Engineer: The target is ribosome-binding factor A from the Parcubacteria group.

Target sequence: MPNQRRLNKVNELIHRFISGLLRRELDVEALVTISSVVTSANGQEATVSITVFPFEKSEAVLKEIQKNIYEFQQALNRGLRMRPVPKIIFKIDESEERGDKILQKIDYLDSN

Starting minibinder: NPSYGYPLNPYELYRLMMKFYKEAKEEGKEKEFVRLILKKFKENGSLTREDIENAVRKALALQ

The predicted pose of the binder on its target:
Amino acid sequence: MPNQRRLNKVNELIHRFISGLLRRELDVEALVTISSVVTSANGQEATVSITVFPFEKSEAVLKEIQKNIYEFQQALNRGLRMRPVPKIIFKIDESEERGDKILQKIDYLDSN
Amino acid sequence: NPSYGYPLNPYELYRLMMKFYKEAKEEGKEKEFVRLILKKFKENGSLTREDIENAVRKALALQ
């Protein structure tokens, strides 16, 4: 119970810090938002899931993030007072794109 | 301008943006549409249906 409360606060801190960092430092022709942050139970890794608009820019955005991942990690290490600071891992959240494809398919069937 | 309506959830907002992105792409204006969306998001920290509709209208040069 106390460990989960701690992990939730870690997730919130990372979410806020990385959101600001991406907004300031990431120069891409896409809207990038964080949909979730999940820190592992041992606190060593945090997975940051991002939603990208338009969706076809997702790989390019992830590649740009990976080019800067060391600098992002160092900024996080300096910005958070906690120790150890989790290693951040970025992944694409495809849930909104997947849902959009399902609804487009439903709309097509209804129009017949 | 209606005084009542359900606000768009993030999924509905994404779907509307993708719909208009595809429309703009058919006219070769998809980059302008995305640029206008990003500009509005930076200004307000959020997007409304009206923001998205205005962005596509401007990208396609409609009035």
């Amino acid at each position: 119970m106390p460990n989960q409360r701690r992990l939730n606060k870690v997730n919130e801190l990372i979410h806020r810090f990385i959101s600001g960092l991406l907004r300031r430092e990431l120069d891409v022709e896409a809207l990038v938002t964080i949909s979730s942050v999940v820190t592992s139970a041992n606190g060593q890794e945090a997975t940051v899931s991002i939603t990208v608009f338009p969706f076809e820019k997702s790989e390019a955005v992830l590649k740009e993030i990976q080019k800067n991942i060391y600098e992002f990690q160092q900024a996080l290490n300096r910005g958070l007072r906690m120790r150890p600071v989790p290693k951040i891992i970025f992944k694409i959240d495809e849930s909104e794109e997947r849902g959009d494809k399902i609804l487009q398919k439903i709309d097509y069937l209804d129009s017949n | 301008n209606p005084s009542y309506g359900y606000p768009l959830n993030p999924y509905e907002l994404y779907r509307l943006m993708m719909k208009f992105y595809k429309e703009a792409k058919e006219e070769g204006k998809e980059k302008e549409f995305v640029r206008l969306i990003l500009k509005k998001f930076k200004e307000n920290g959020s997007l409304t249906r009206e923001d998205i509709e205005n962005a596509v209208r401007k990208a396609l040069a409609l009035q």

Analyst: All structures and outcomes here are computed, so experiments might show different effects.

Engineer: In the first trial, do the binder swaps K22S, V34A and L38G sacrifice binding strength?

Analyst: Yes, the predicted loss is large. On the binder's second helix, V34 originally rests against target P54, and L38 against target E29, A30 and L31; K22 only grazes the target. Trimming both hydrophobic side chains may remove support, but the variant has no reliable pose to inspect.

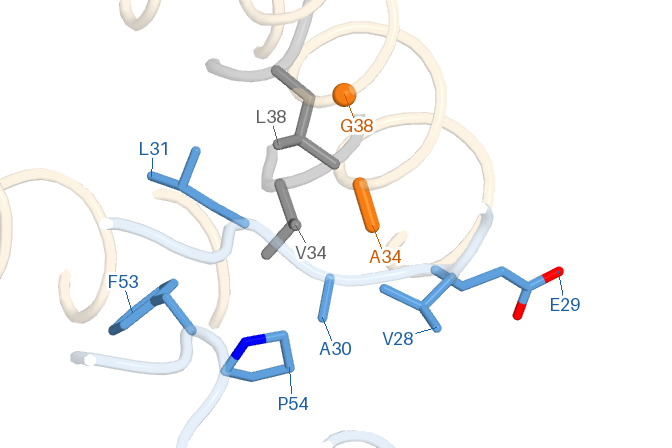
Binder swaps V34A and L38G near target E29, A30, L31 and P54, with old side chains gray, new ones orange and target residues blue. Each close-up shows one of several predicted models, with close polar atoms joined by dashes; the text goes by what most predictions agree on, which may be fewer bonds.

Engineer: After Y11M, M17L and L38F, how well does it bind?

Analyst: Probably less well than before. On the first helix, M11 loses the tyrosine's packing and backbone hydrogen bonds around target G99 and D100. Both L17 and F38 lose touch with target L31. Any of these could contribute.

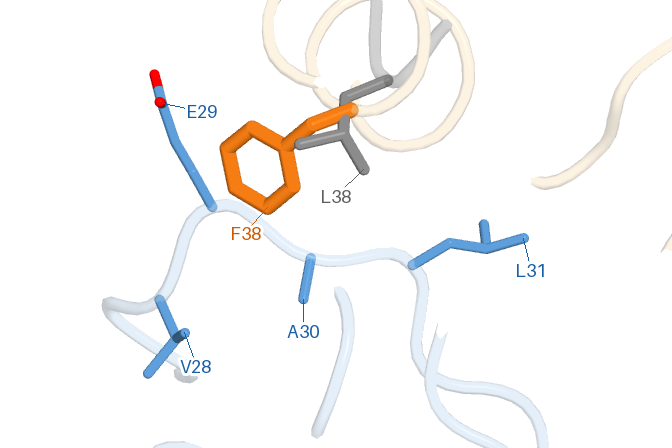
L38F beside target V28, E29, A30 and L31.

Engineer: Following M18E, how does the binder compare with the current lead?

Analyst: It is predicted to bind better. Methionine touches only target F53, while glutamate also reaches P54 and hydrogen-bonds to the F55 backbone. Binder Y14 trades its bond with target E97 for one with the V52 backbone. Satisfying exposed backbone groups plausibly helps, and M18E is carried forward.

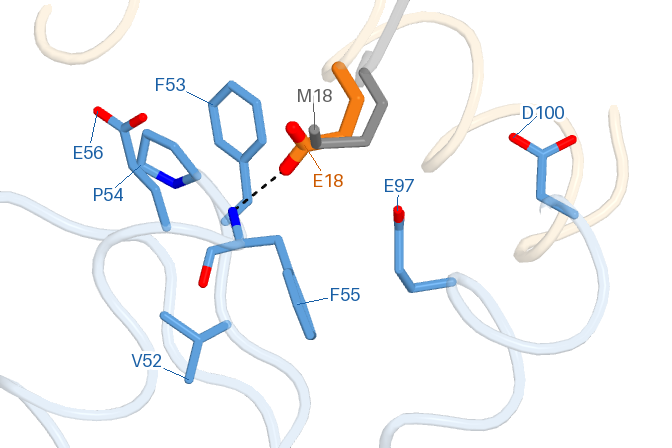
M18E beside target F53, P54 and F55.

Engineer: Where does F33T land relative to the current lead?

Analyst: Far below it in predicted binding. Binder F33, on the second helix, packs against target F53, whereas threonine makes no lasting contact. A small polar side chain probably cannot cover that ring, and may also weaken the binder's core.

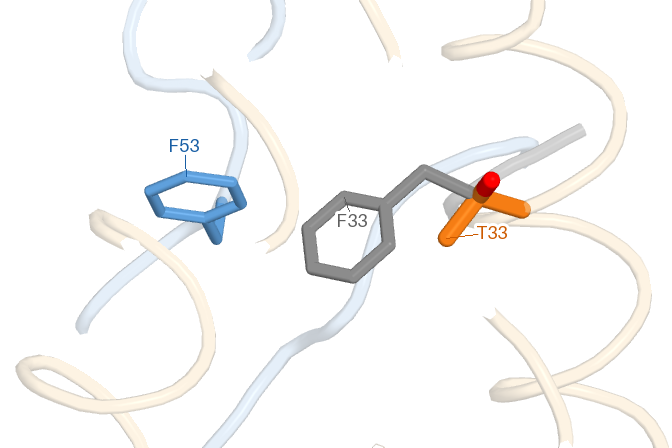
F33T beside target F53.

Engineer: What is the expected outcome of F41L?

Analyst: Binding is likely much impaired. The phenylalanine, late in the second helix, lies against target L31, but leucine only brushes L31 and R23. Its branched shape may suit this surface poorly, despite being hydrophobic.

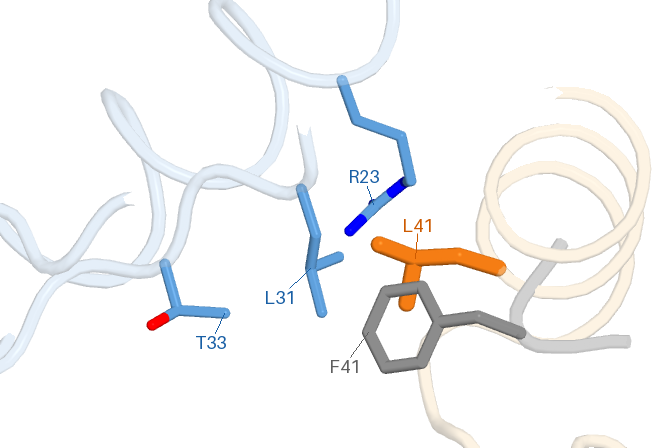
F41L beside target R23, L31 and T33.

Engineer: Do Y14H, M17L and F33W cost binding strength?

Analyst: Yes, a great deal in the prediction, and the pose shifts. Binder Y14 spans target T51, V52, F53 and E96, while histidine keeps only E96. L17 and W33 retain their predecessors' partners, so I suspect position 14, though the trial doesn't isolate it.

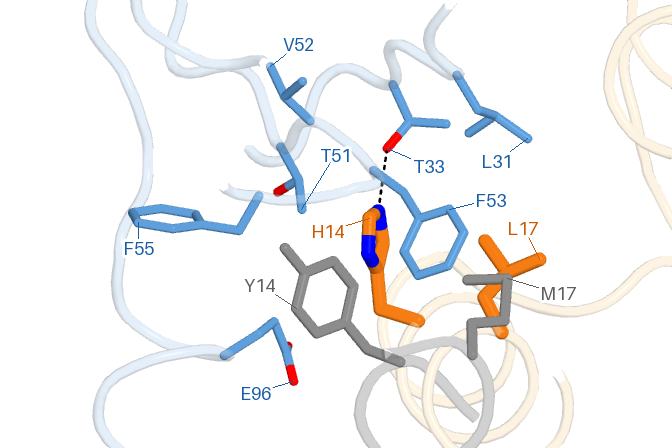
Y14H and M17L near target L31, T51, F53 and E96.

Engineer: How well does it bind after P10H, M17H and Y21W?

Analyst: Probably far less well. H10 gains packing on target E96, but H17 leaves target L31, and W21 loses the tyrosine's contact with target F53 and hydrogen bond to E56. The first helix may cover the hydrophobic patch less effectively.

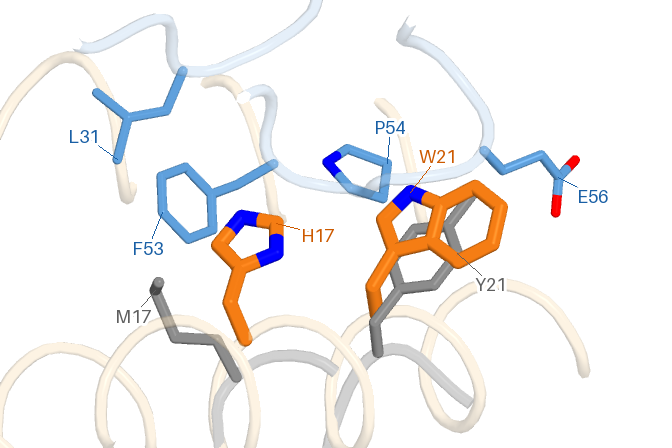
M17H and Y21W near target L31, F53, P54 and E56.

Engineer: With N1G, L38I and F41Y, how does the binder compare?

Analyst: It is predicted to bind better, and this becomes the current lead. Y41 extends the ring's contacts from target L31 to R23 and T33, polar neighbors that may suit its hydroxyl. I38 keeps target E29 and A30 but releases L31, and position 1 stays outside the interface. Tyrosine is a plausible contributor, but the three swaps share the credit. Binder E18 now sits near acidic target E97 and D100, a possible strain.

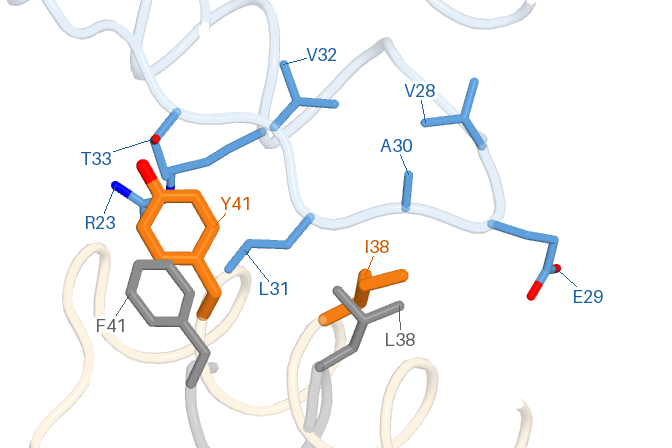
L38I and F41Y near target R23, E29, A30, L31 and T33.

Engineer: Where does a variant with Y14N, Y41A and E43W land?

Analyst: Far below the current lead, by prediction. N14 keeps only target E96, losing packing on T51 and F53 and a hydrogen bond to E97. A41 scarcely reaches the target, and W43 loses glutamate's faint contact with target R23. Removing two rings together may leave too little surface buried.

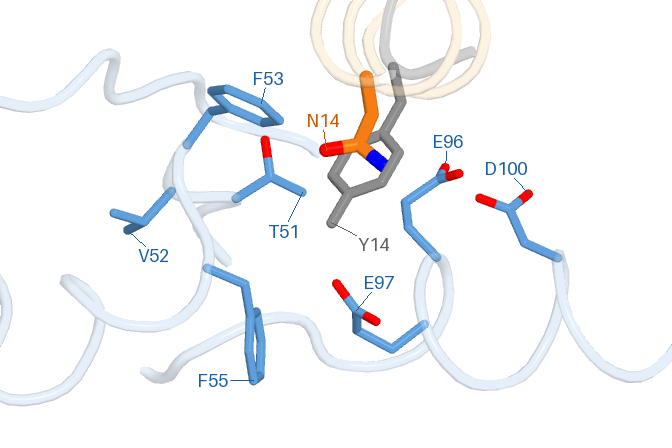
Y14N near target T51, F53, E96 and E97.

Engineer: What should we expect from K42W?

Analyst: Likely comparable binding, so the current lead stays. Binder K42 hydrogen-bonds to the backbone of target R23 and L26, whereas tryptophan simply leans on R23. The pose shifts and binder Y14 finds new backbone partners, which may compensate.

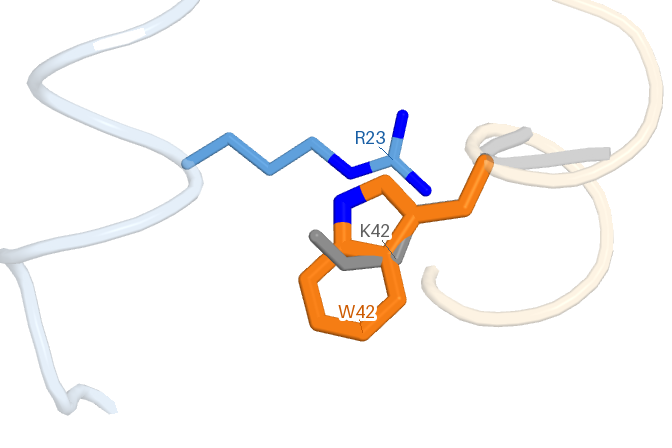
K42W beside target R23, with the old binder laid onto the new pose.

Engineer: Do M17Y, E18Y and I38T sacrifice strength?

Analyst: Yes, predicted binding falls sharply. Binder M17 and E18 both adjoin target F53, where two tyrosines might crowd each other, and threonine makes the contact with target E29 and A30 more polar. Without a dependable pose, these remain guesses.

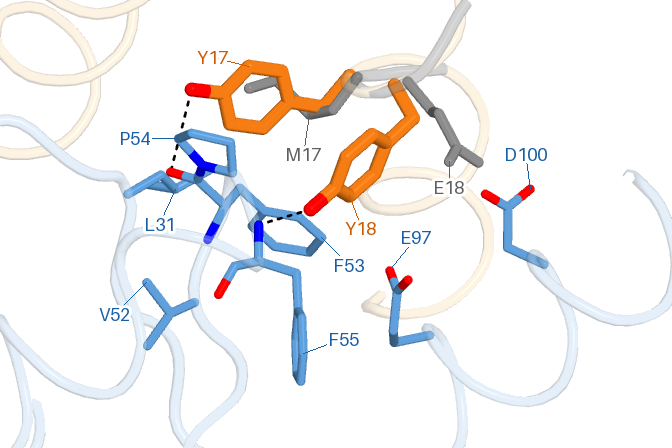
M17Y and E18Y near target L31, F53 and D100.

Engineer: After Y11R, R35Q and I38Y, how well does it bind?

Analyst: Probably much less well. Position 11 only skims target E96 either way. Q35 replaces a salt bridge to target E29 with a neutral hydrogen bond. Y38 bonds to the target backbone at L26 and V28 but leaves A30, while binder I37 loses target L31. The added bonds apparently don't offset the losses.

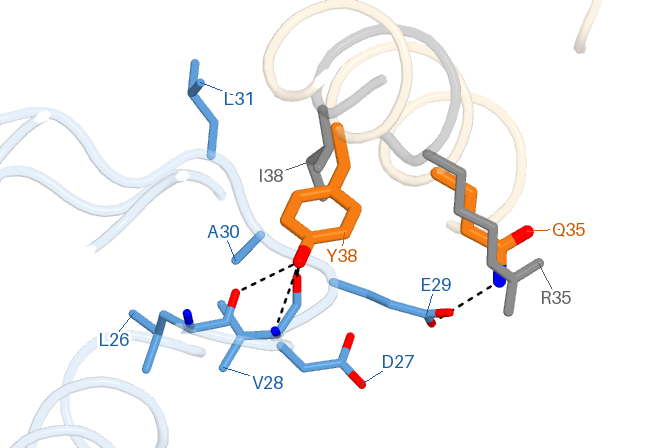
R35Q and I38Y near target L26, V28, E29 and A30.

Engineer: Following L13A, K42G and L62A, how does it compare?

Analyst: It is predicted to bind comparably, and the current lead stands. A13 gives up target L31, G42 drops the bonds to target R23 and L26, and position 62 makes no steady contact either way. In the shifted pose, binder E18 regains the target F55 backbone. Again, K42 looks dispensable.

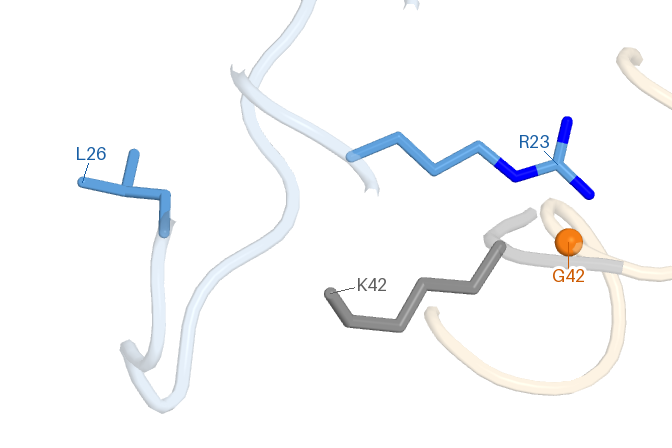
K42G near target R23 and L26.

Engineer: Where does Y41A land on its own?

Analyst: On par in the prediction, so it isn't kept. Alanine retains target L31 but loses R23 and T33, and the binder resettles with Y14 bonded to the target V52 backbone. The ring is therefore not essential. The earlier drop with Y41A probably involves Y14N, E43W or the combination.

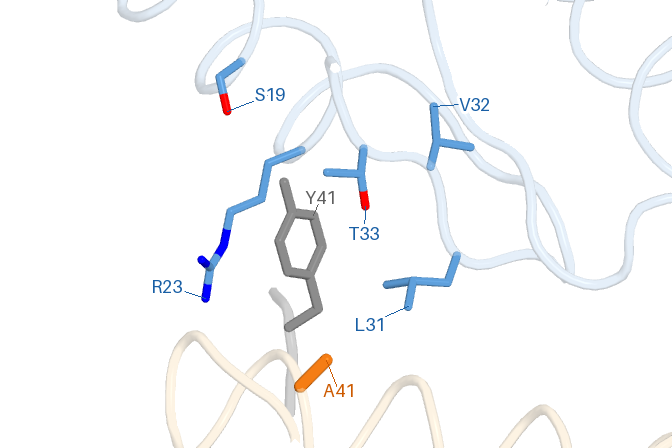
Y41A beside target R23, L31 and T33.

Engineer: What is the expected outcome of Y21N, I38L and L47F?

Analyst: Likely much weaker binding. N21 keeps target F53 but loses P54. L38 regains target L31, and F47, in a binder loop, still touches it. The binder's R35 salt bridge to target E29 also disappears. Shortening position 21 may matter, but no swap is isolated.

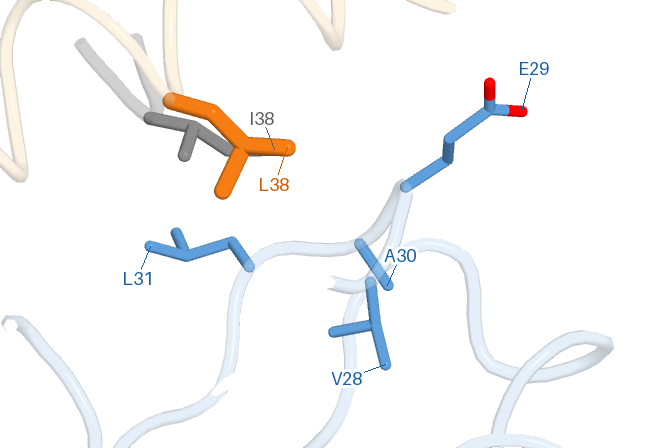
I38L beside target E29, A30 and L31.

Engineer: Does Y41L give up strength?

Analyst: Yes, the modelled loss is large. Leucine holds target R23 but loses L31 and T33. Since alanine is tolerated, size alone can't explain this. Perhaps leucine neither fits like a ring nor lets the binder resettle as alanine does.

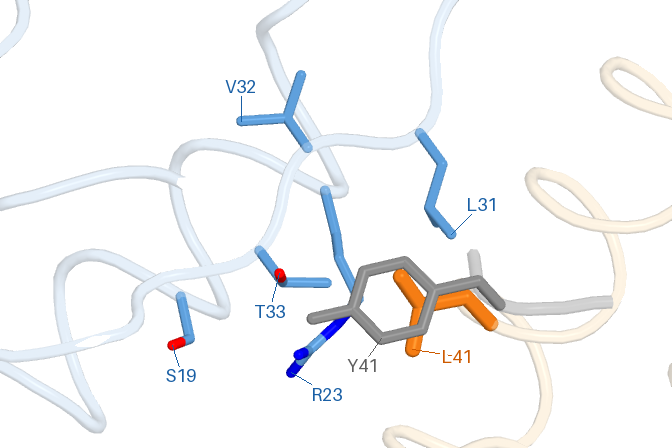
Y41L beside target R23, L31 and T33.

Engineer: How well does it bind after Y14N, E18N and G45Q?

Analyst: Probably far less well. N14 again keeps only target E96, and N18 has just a glancing contact with target F53. Position 45 stays marginal near target R23. Removing the acid at 18 should ease repulsion, but lost packing seems to outweigh any relief.

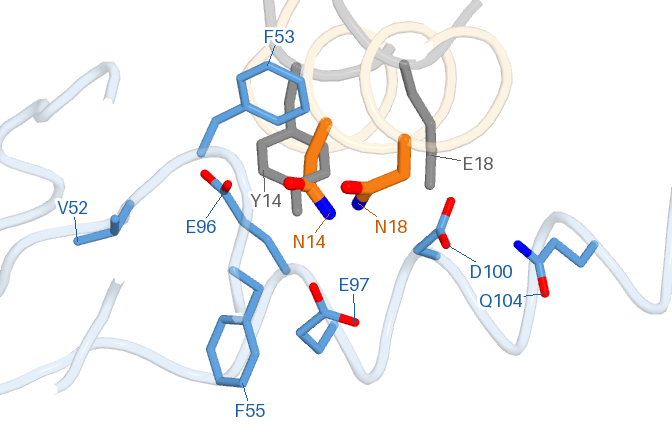
Y14N and E18N near target F53, E96, E97 and D100.

Engineer: Which design comes out best overall?

Analyst: The one carrying N1G, M18E, L38I and F41Y. It is predicted to bind far better than the start, with a confidently modelled interface.

Final sequence: GPSYGYPLNPYELYRLMEKFYKEAKEEGKEKEFVRLIIKKYKENGSLTREDIENAVRKALALQ

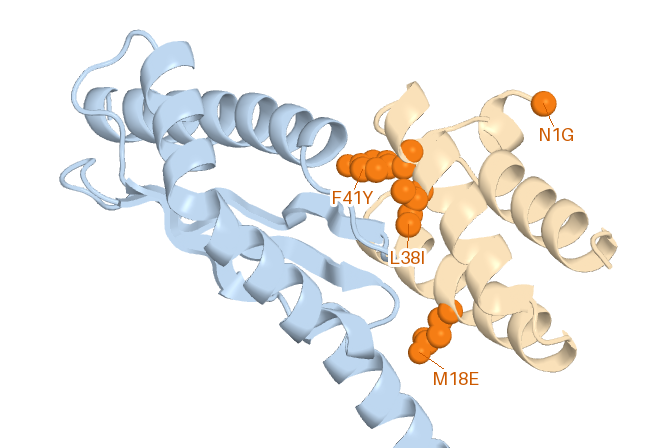
The final complex, with the target pale blue, the binder pale orange and side chains that differ from the start as orange spheres.

Engineer: What does this target want from a binder?

Analyst: The predictions favor covering target L31 and F53 with hydrophobic side chains, with polar contacts around them. On the first helix, that means tyrosine at 14, methionine at 17 and tyrosine at 21, though their replacements all come with other swaps. Glutamate is favored over methionine at 18, despite nearby target acids.

On the second helix, they favor phenylalanine at 33, arginine at 35 facing target E29, isoleucine or leucine at 38, and tyrosine at 41. Of these, only 33 and 41 have single swaps behind them. Binder positions 13 and 42 look forgiving, and alanine is tolerated at 41. The predictions argue against threonine at 33 and leucine at 41 and, less directly, against shrinking the rings at 14 and 21 or putting tiny, polar or aromatic side chains at 38.